# Mutating a minibinder against an ESX-1 secretion-associated protein

The target is an ESX-1 secretion-associated protein from Streptosporangium, or possibly one domain of it: MERVLGVDEGSYITAAKALKEAADSFGQHTDALLAAIAGGGRSPWGIGVIGLAMDEVNERLGQACHHVRHNLDTTCEALLTTADHHADTRLVITDAMRALGREPENG

The starting design is a 91-residue minibinder: MSKKEKKLKKLKKKLKNIEKQQKDLDNMAGDLDKFFEINKGLGPPPNGEELYKDEKEYLEVMKEKLDLLKKELEEEIEEEEEEKKKKKKKK

Modelled complex:
Amino acid sequence: MERVLGVDEGSYITAAKALKEAADSFGQHTDALLAAIAGGGRSPWGIGVIGLAMDEVNERLGQACHHVRHNLDTTCEALLTTADHHADTRLVITDAMRALGREPENG
Amino acid sequence: MSKKEKKLKKLKKKLKNIEKQQKDLDNMAGDLDKFFEINKGLGPPPNGEELYKDEKEYLEVMKEKLDLLKKELEEEIEEEEEEKKKKKKKK
């Protein structure tokens, strides 16, 4: 029978790894999307009104995708750094920060 | 190949490219859903729900714009095919 701990280290590492896999998959699909825009043809949309509208959509899509990708990567990096050193402590600190709604006093 | 047949072929290739982008965007939306579902399991609301809402909104706006451009392209293809039909009728 397993001990009553919040999350054991093995389960936490497995979840963090799955999180990184999802972030990496998002990034790979982002790369595929952007490659299709840039490399799927010289100007796959043409230069008319549709082409100009499509260029704007693709630029904004690239910005949104990179923004999301950055956020996912940053979240994953923070979780993995904490998991390396303080899996159980992280669980306690996360609960405390959530309960207080602010940073811990020791910074 | 006639000038109109070349134009129609190019339009249909553009449609396939847009459909490919739609599929990639759907896969990205699925990856985002998976990410925040796992993240929710690791911790409390600050880890996920408001960030997920903002990121999901970015993708939804882009999906909407892509759908609009797809519709415009489909209309242009329909117009070319209608013009082909009118030529057959006049013969």
């Amino acid at each position: 029978m397993e001990r009553v701990l919040g999350v054991d280290e093995g389960s936490y590492i497995t979840a963090a790894k799955a999180l990184k896999e999802a972030a990496d998959s998002f990034g790979q699909h982002t790369d595929a999307l952007l490659a299709a825009i840039a490399g799927g043809g010289r100007s796959p949309w043409g230069i008319g009104v549709i082409g100009l509208a499509m260029d704007e959509v693709n630029e904004r899509l690239g910005q949104a995708c990179h923004h999301v990708r950055h956020n996912l990567d940053t979240t994953c990096e923070a979780l993995l750094t904490t998991a390396d050193h303080h899996a159980d402590t992280r669980l306690v600190i996360t609960d405390a920060m959530r309960a207080l709604g602010r940073e811990p006093e020791n910074g | 190949m006639s000038k109109k047949e070349k134009k129609l072929k190019k339009l249909k290739k553009k449609l396939k490219n847009i459909e490919k982008q739609q599929k990639d965007l759907d896969n990205m939306a699925g990856d985002l859903d998976k990410f925040f579902e796992i993240n929710k399991g690791l911790g409390p609301p600050p880890n996920g729900e408001e960030l997920y809402k903002d990121e999901k909104e970015y993708l939804e706006v882009m999906k909407e714009k892509l759908d609009l451009l797809k519709k415009e392209l489909e209309e242009e293809i329909e117009e070319e095919e209608e013009e082909k039909k009118k030529k057959k009728k006049k013969k």

The site is a largely helical surface of the target that includes loop residues such as Ile37 and Trp45. The binder has two helices joined by a loop, and the model cannot place it confidently at the outset.

All structures and outcomes here are in silico predictions, with binding judged from a modelled interface rather than measured. Each variant is built on and compared with the reference, the best design so far.

## Q21Y and D31Q

Q21Y with D31Q is disfavored by the calculation. The binder's first helix gains an aromatic ring and loses a negative charge, but its placement stays uncertain, so contacts offer no explanation.

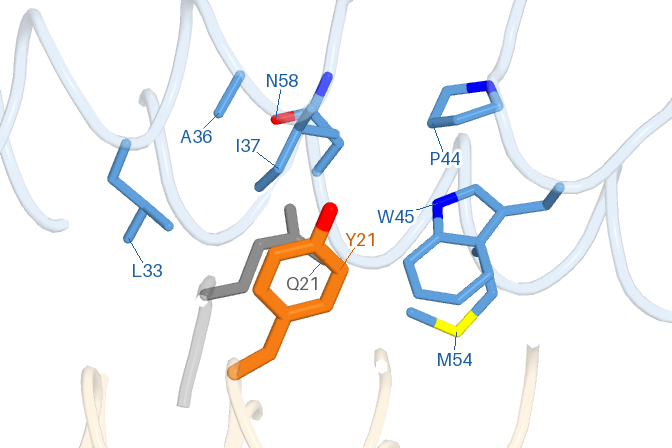
Q21Y with target Leu33, Ile37, Trp45 and Met54; in close-ups the old side chain is gray, the new one orange and target residues blue. Dashes in these pictures mark polar contacts in a single prediction; the text counts only contacts that most of the models share.

## E55G and E76D

E55G and E76D together come out behind in the prediction. Both lie in the second helix. Glycine and aspartate form helices less readily than glutamate, a possible cost, though there is no reliable pose to inspect.

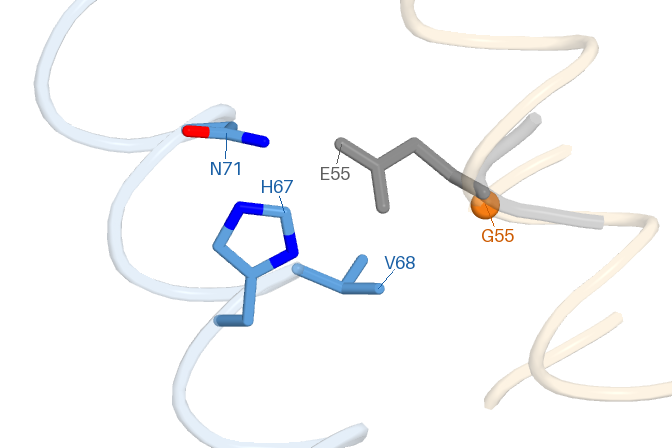
E55G with target His67, Val68 and Asn71.

## F35Y and E72I

With F35Y and E72I, the binder is less likely to bind, by the model. A first-helix ring gains a hydroxyl and a second-helix acid becomes hydrophobic, without settling how the proteins meet.

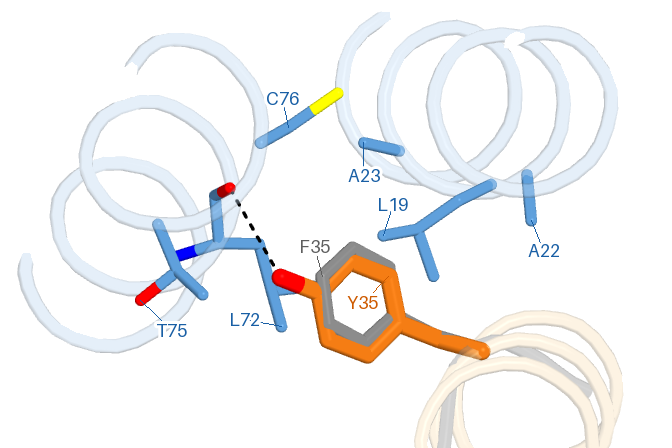
F35Y with target Leu19, Ala22, Leu72 and Cys76.

## F35S and L59V

The pairing of F35S and L59V is inferior by the score. Each helix gives up hydrophobic bulk, but no contacts can be trusted to show which loss matters.

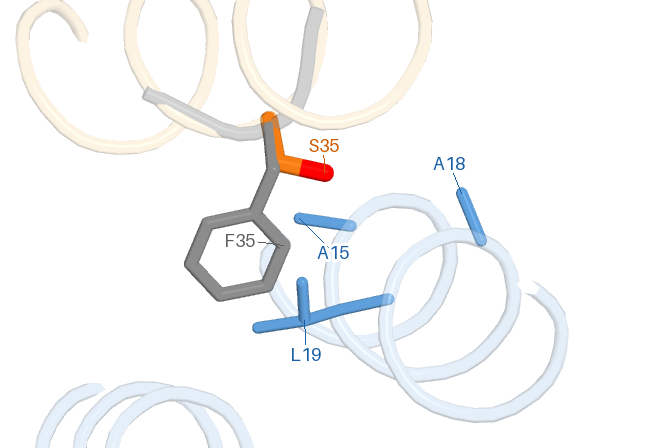
F35S with target Ala15, Ala18 and Leu19, the old binder overlaid on the new pose.

## Q21W, D31E and L66M

Q21W, D31E and L66M are together expected to reduce affinity. A large ring and a longer acid enter the first helix, and a flexible methionine the second. The pose remains unresolved.

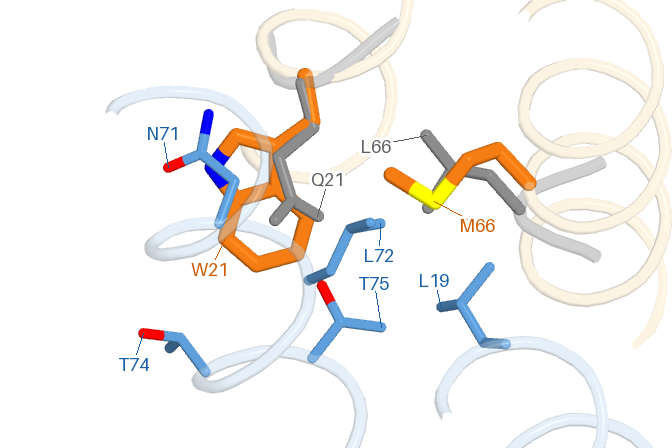
Q21W and L66M with target Leu19, Leu72 and Thr75, the old binder overlaid on the new pose.

## P45V and E55A

P45V with E55A comes out about level in the prediction. Replacing the loop's rigid proline and trimming a second-helix acid yields no dependable pose, and the starting design stays the reference.

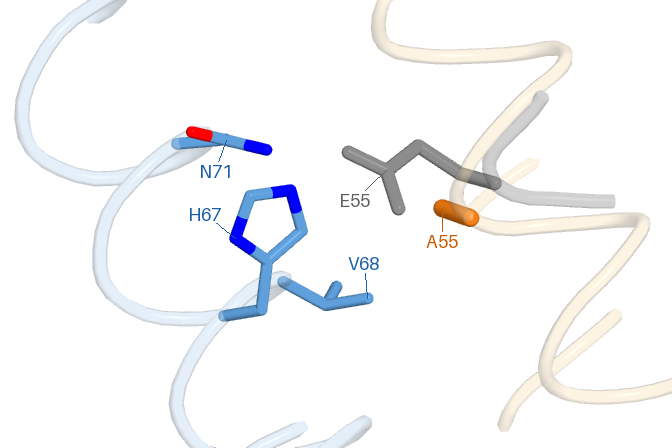
E55A with target His67, Val68 and Asn71.

## Q21W and F36W

The calculation is largely indifferent to Q21W with F36W. Two tryptophans enlarge the first helix's aromatic surface, yet the binder still has no settled position, and neither is kept.

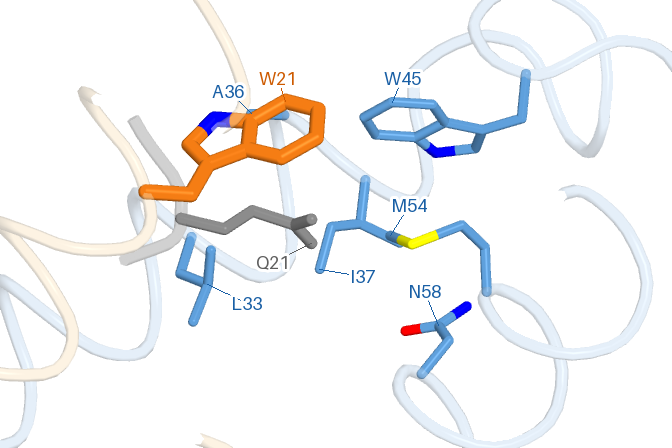
Q21W with target Leu33, Ile37, Trp45 and Met54.

## D31L and F35Y

Combining D31L with F35Y is disfavored by the calculation. An acid becomes nonpolar and, one turn along the first helix, a ring becomes more polar. The placement is too uncertain to supply a reason.

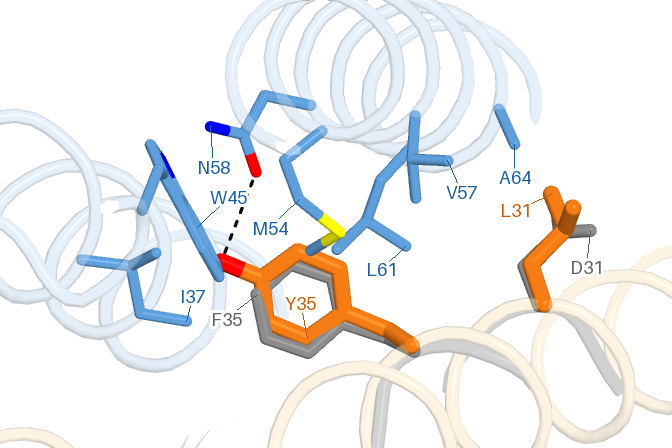
F35Y and D31L with target Trp45, Met54, Val57 and Leu61, the old binder overlaid on the new pose.

## D24W, I38F and E72M

The variant carrying D24W, I38F and E72M comes out behind in the prediction. Two first-helix rings and a second-helix methionine add hydrophobic surface, which does not produce a defined interface.

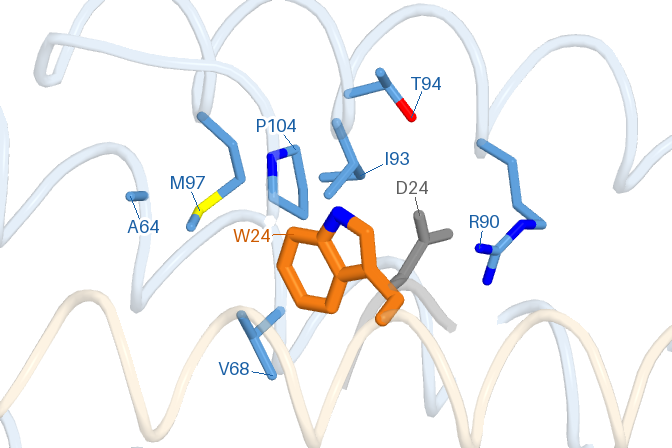
D24W with target Ala64, Val68, Ile93 and Met97, the old binder overlaid on the new pose.

## M28I, D31L and L69Y

M28I, D31L and L69Y make binding less likely, by the model. The first helix gains branched nonpolar side chains and the second a tyrosine, again with no trustworthy contacts to interpret.

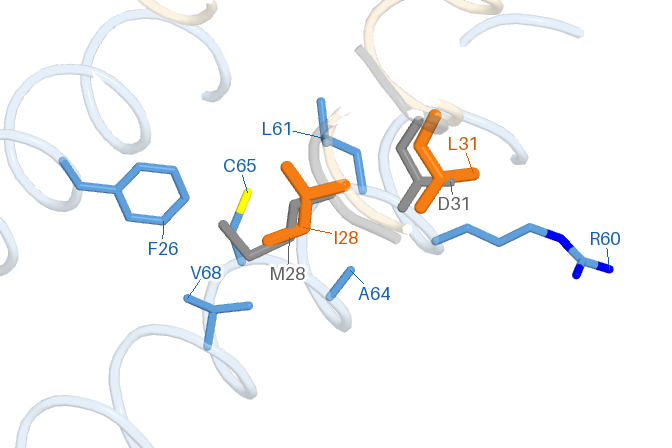
M28I and D31L with target Phe26, Leu61 and Val68, the old binder overlaid on the new pose.

## F35R and L59F

F35R with L59F is inferior by the score. A positive charge replaces the first-helix ring while the second helix gains a ring, and the pose stays uncertain. Every replacement of binder Phe35 has fared worse, though always alongside another mutation.

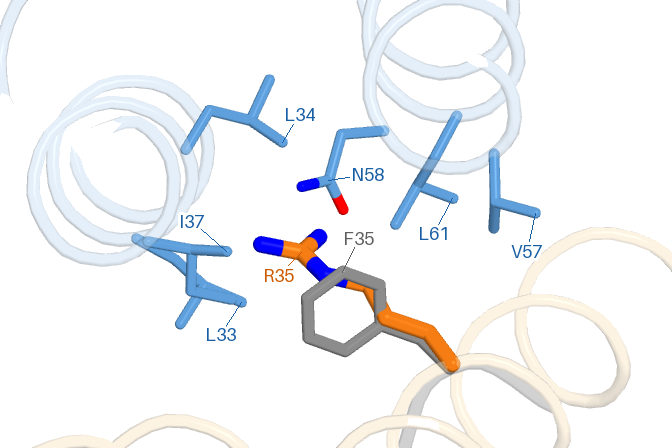
F35R with target Leu33, Ile37 and Leu61, the old binder overlaid on the new pose.

## Q21K and L25I

Q21K and L25I are expected to enhance affinity greatly. The model now places the binder confidently. In the first helix, Lys21 hydrogen-bonds to the backbone of target Leu33 and packs against target Leu33, Ile37 and Met54. Ile25, a turn away, makes no consistent contact.

Lysine may suit this spot because its flexible hydrocarbon stem can lie along nonpolar residues while its amine reaches a backbone carbonyl, a reach and geometry unlike those of glutamine, tyrosine or tryptophan. Neither mutation is tested alone, however. Both enter the reference.

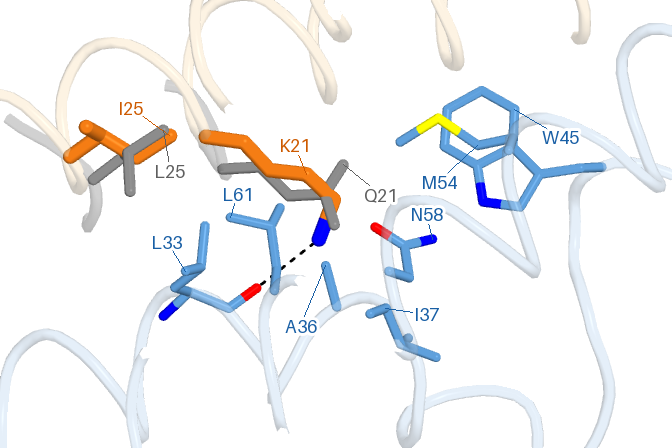
Q21K and L25I with target Leu33, Ile37, Met54 and Leu61.

## I25T and L51T

I25T with L51T falls far behind in the prediction. The defined pose disappears, although binder Ile25 has no stable contact in the reference and Leu51, in the second helix, only grazes target Asn71. These contacts hardly explain the drop; the polar threonines may instead weaken the binder's own packing.

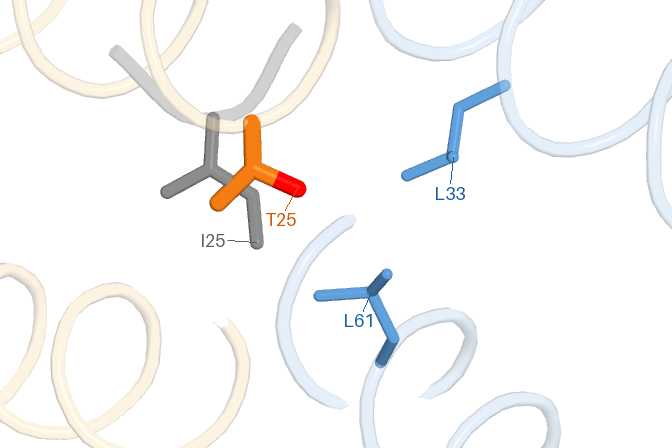
I25T with target Leu33 and Leu61.

## E49S and M62L

The calculation strongly disfavors E49S with M62L, both in the second helix. In the reference, Glu49 has no lasting contact and Met62 rests against target Leu61; the variant can no longer be placed reliably. Branched leucine may fit less well than pliable methionine, or serine may destabilize the helix.

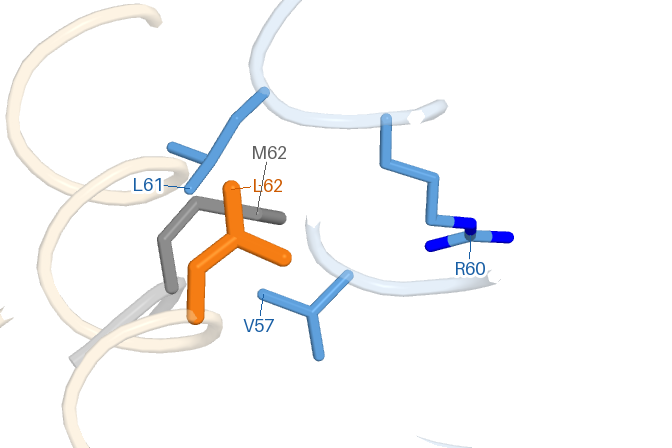
M62L with target Val57, Arg60 and Leu61.

## N27L and L42M

With N27L and L42M, the design is superior by the score. Both first-helix positions keep their partners: binder residue 27 packs against target His29, and residue 42 against target Tyr12, Ala15 and Leu79. Leucine may offer the histidine ring a better nonpolar surface, and methionine may adapt better to its patch, but the unchanged contacts cannot decide. Both are carried forward.

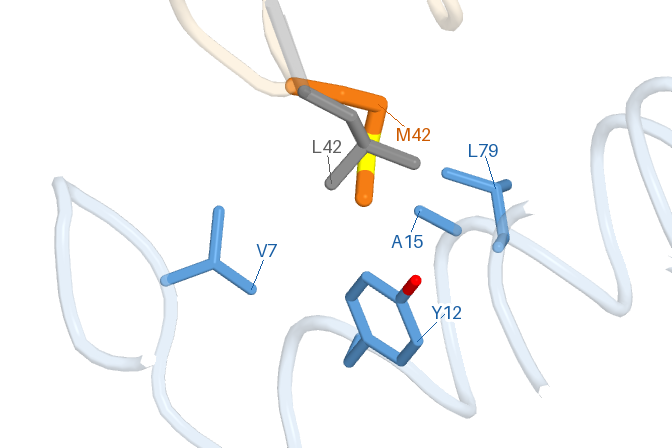
L42M with target Tyr12, Ala15 and Leu79, the old binder overlaid on the new pose.

## M42I and L66R

M42I together with L66R is much less likely to bind, by the model. The pose dissolves, taking with it Met42's packing and the contact of second-helix Leu66 with target Met54. Isoleucine branches closer to the backbone than leucine or methionine and may fit poorly, while arginine brings charge to a nonpolar contact. Either could be responsible.

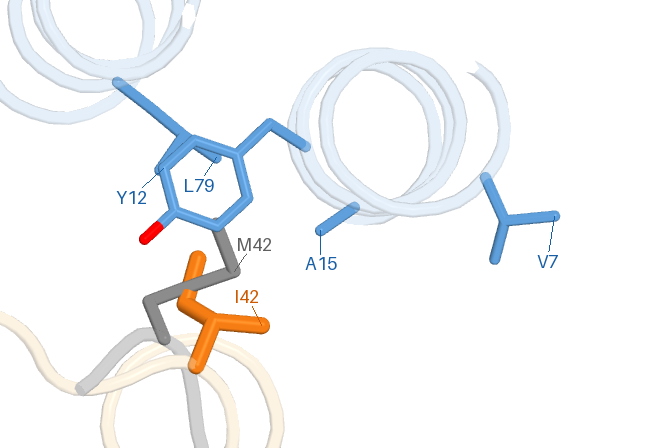
M42I with target Tyr12, Ala15 and Leu79.

## L69I and K87E

L69I and K87E come out ahead in the prediction. In the second helix, Ile69 packs against target Ala53 and Met54 just as leucine does. Position 87 makes no regular contact with either charge. A subtler fit or a better charge balance in the lysine-rich tail could contribute, though the contacts show neither. The reference takes both mutations.

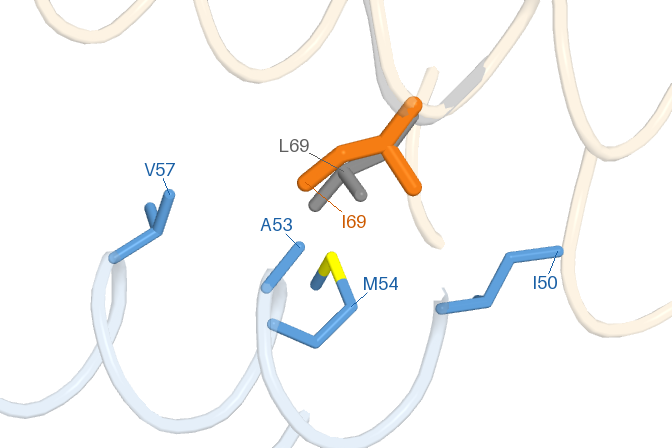
L69I with target Ile50, Ala53 and Met54, the old binder overlaid on the new pose.

## K13Y, M28S and P44E

The combination of K13Y, M28S and P44E is favored by the calculation. In the first helix, Tyr13 packs against target Ile37 and hydrogen-bonds to the backbone of target Ala38, where lysine had no steady partner. Ser28 retains target Phe26 but gives up methionine's contacts with target His29, Thr30, Leu33 and Cys65. Glu44, in the binder's loop, just brushes target Leu79, which proline did not steadily contact.

Elsewhere, binder Asp24 now packs against target Ala32, and binder Tyr58 trades a hydrogen bond to the backbone of target Arg60 for packing against that residue. The smaller serine may let the helix settle differently as tyrosine engages the target's loop. All three are retained, with no way to divide the credit.

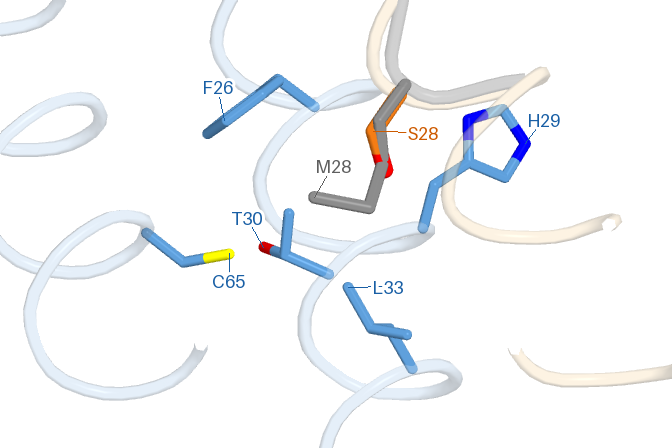
M28S with target Phe26, His29, Thr30, Leu33 and Cys65.

## K14L and S28M

K14L and S28M, both in the first helix, are expected to reduce affinity. Leu14 packs against target Trp45 as lysine does, and Met28 recovers its former contacts. However, binder Tyr13 loses target Ile37 and Ala38, and binder Asn17 also loses Ile37. Bulk at position 28 may shift the helix away from the target's loop, although K14L could also be the cause. More contacts at one position need not improve the whole interface.

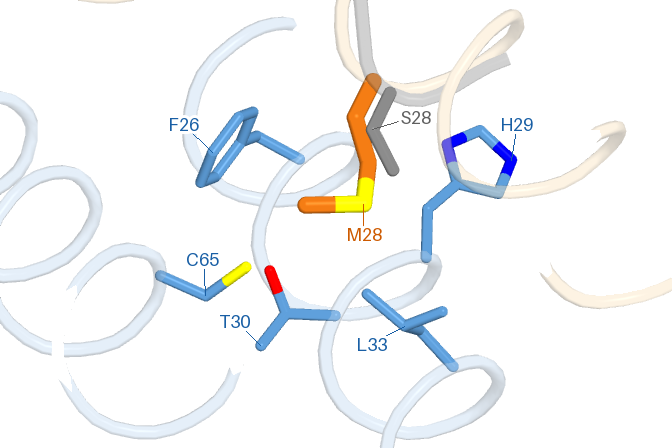
S28M with target Phe26, His29, Thr30, Leu33 and Cys65.

## What the target wants from a binder

The best design carries K13Y, Q21K, L25I, N27L, M28S, L42M, P44E, L69I and K87E. It has a confidently modelled interface and comes out far ahead of the start in the prediction.

Its sequence is: MSKKEKKLKKLKYKLKNIEKKQKDIDLSAGDLDKFFEINKGMGEPPNGEELYKDEKEYLEVMKEKLDLIKKELEEEIEEEEEEKKKEKKKK

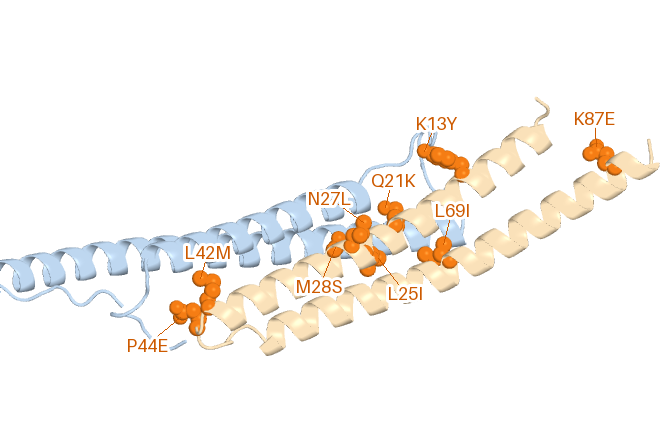
The final complex, with the target pale blue, the binder pale orange and side chains that differ from the start as orange spheres.

The predictions favor a broad nonpolar interface with a few well-placed hydrogen bonds. On the binder's first helix, Tyr13 and Lys21 each combine packing with a bond to the target's backbone, and Lys21 also bonds to target Asn58. Binder Lys14, Asn17 and Ile18 cover target Trp45, while binder Ile25 now meets target Leu33 and Leu61.

Further along, the preferred design has leucine at 27, a small residue at 28, and Asp31 hydrogen-bonding to target Ser25 and His29. The binder's Phe35 ring sits among target Leu19, Ala22, Ala23, Leu72, Thr75 and Cys76, and its flexible Met42 lies against target Tyr12 and Leu79. On the second helix, hydrophobic Met62, Leu66, Ile69 and Leu73 cover the target strip running from Leu61 to Ile50.

Since mutations always come in groups, the cautions are tentative. The predictions discourage replacing binder Phe35, Asp31 or Met62, putting threonine at 25 and 51, combining isoleucine at 42 with charge at 66, and adding hydrophobic bulk without a matching surface on the target.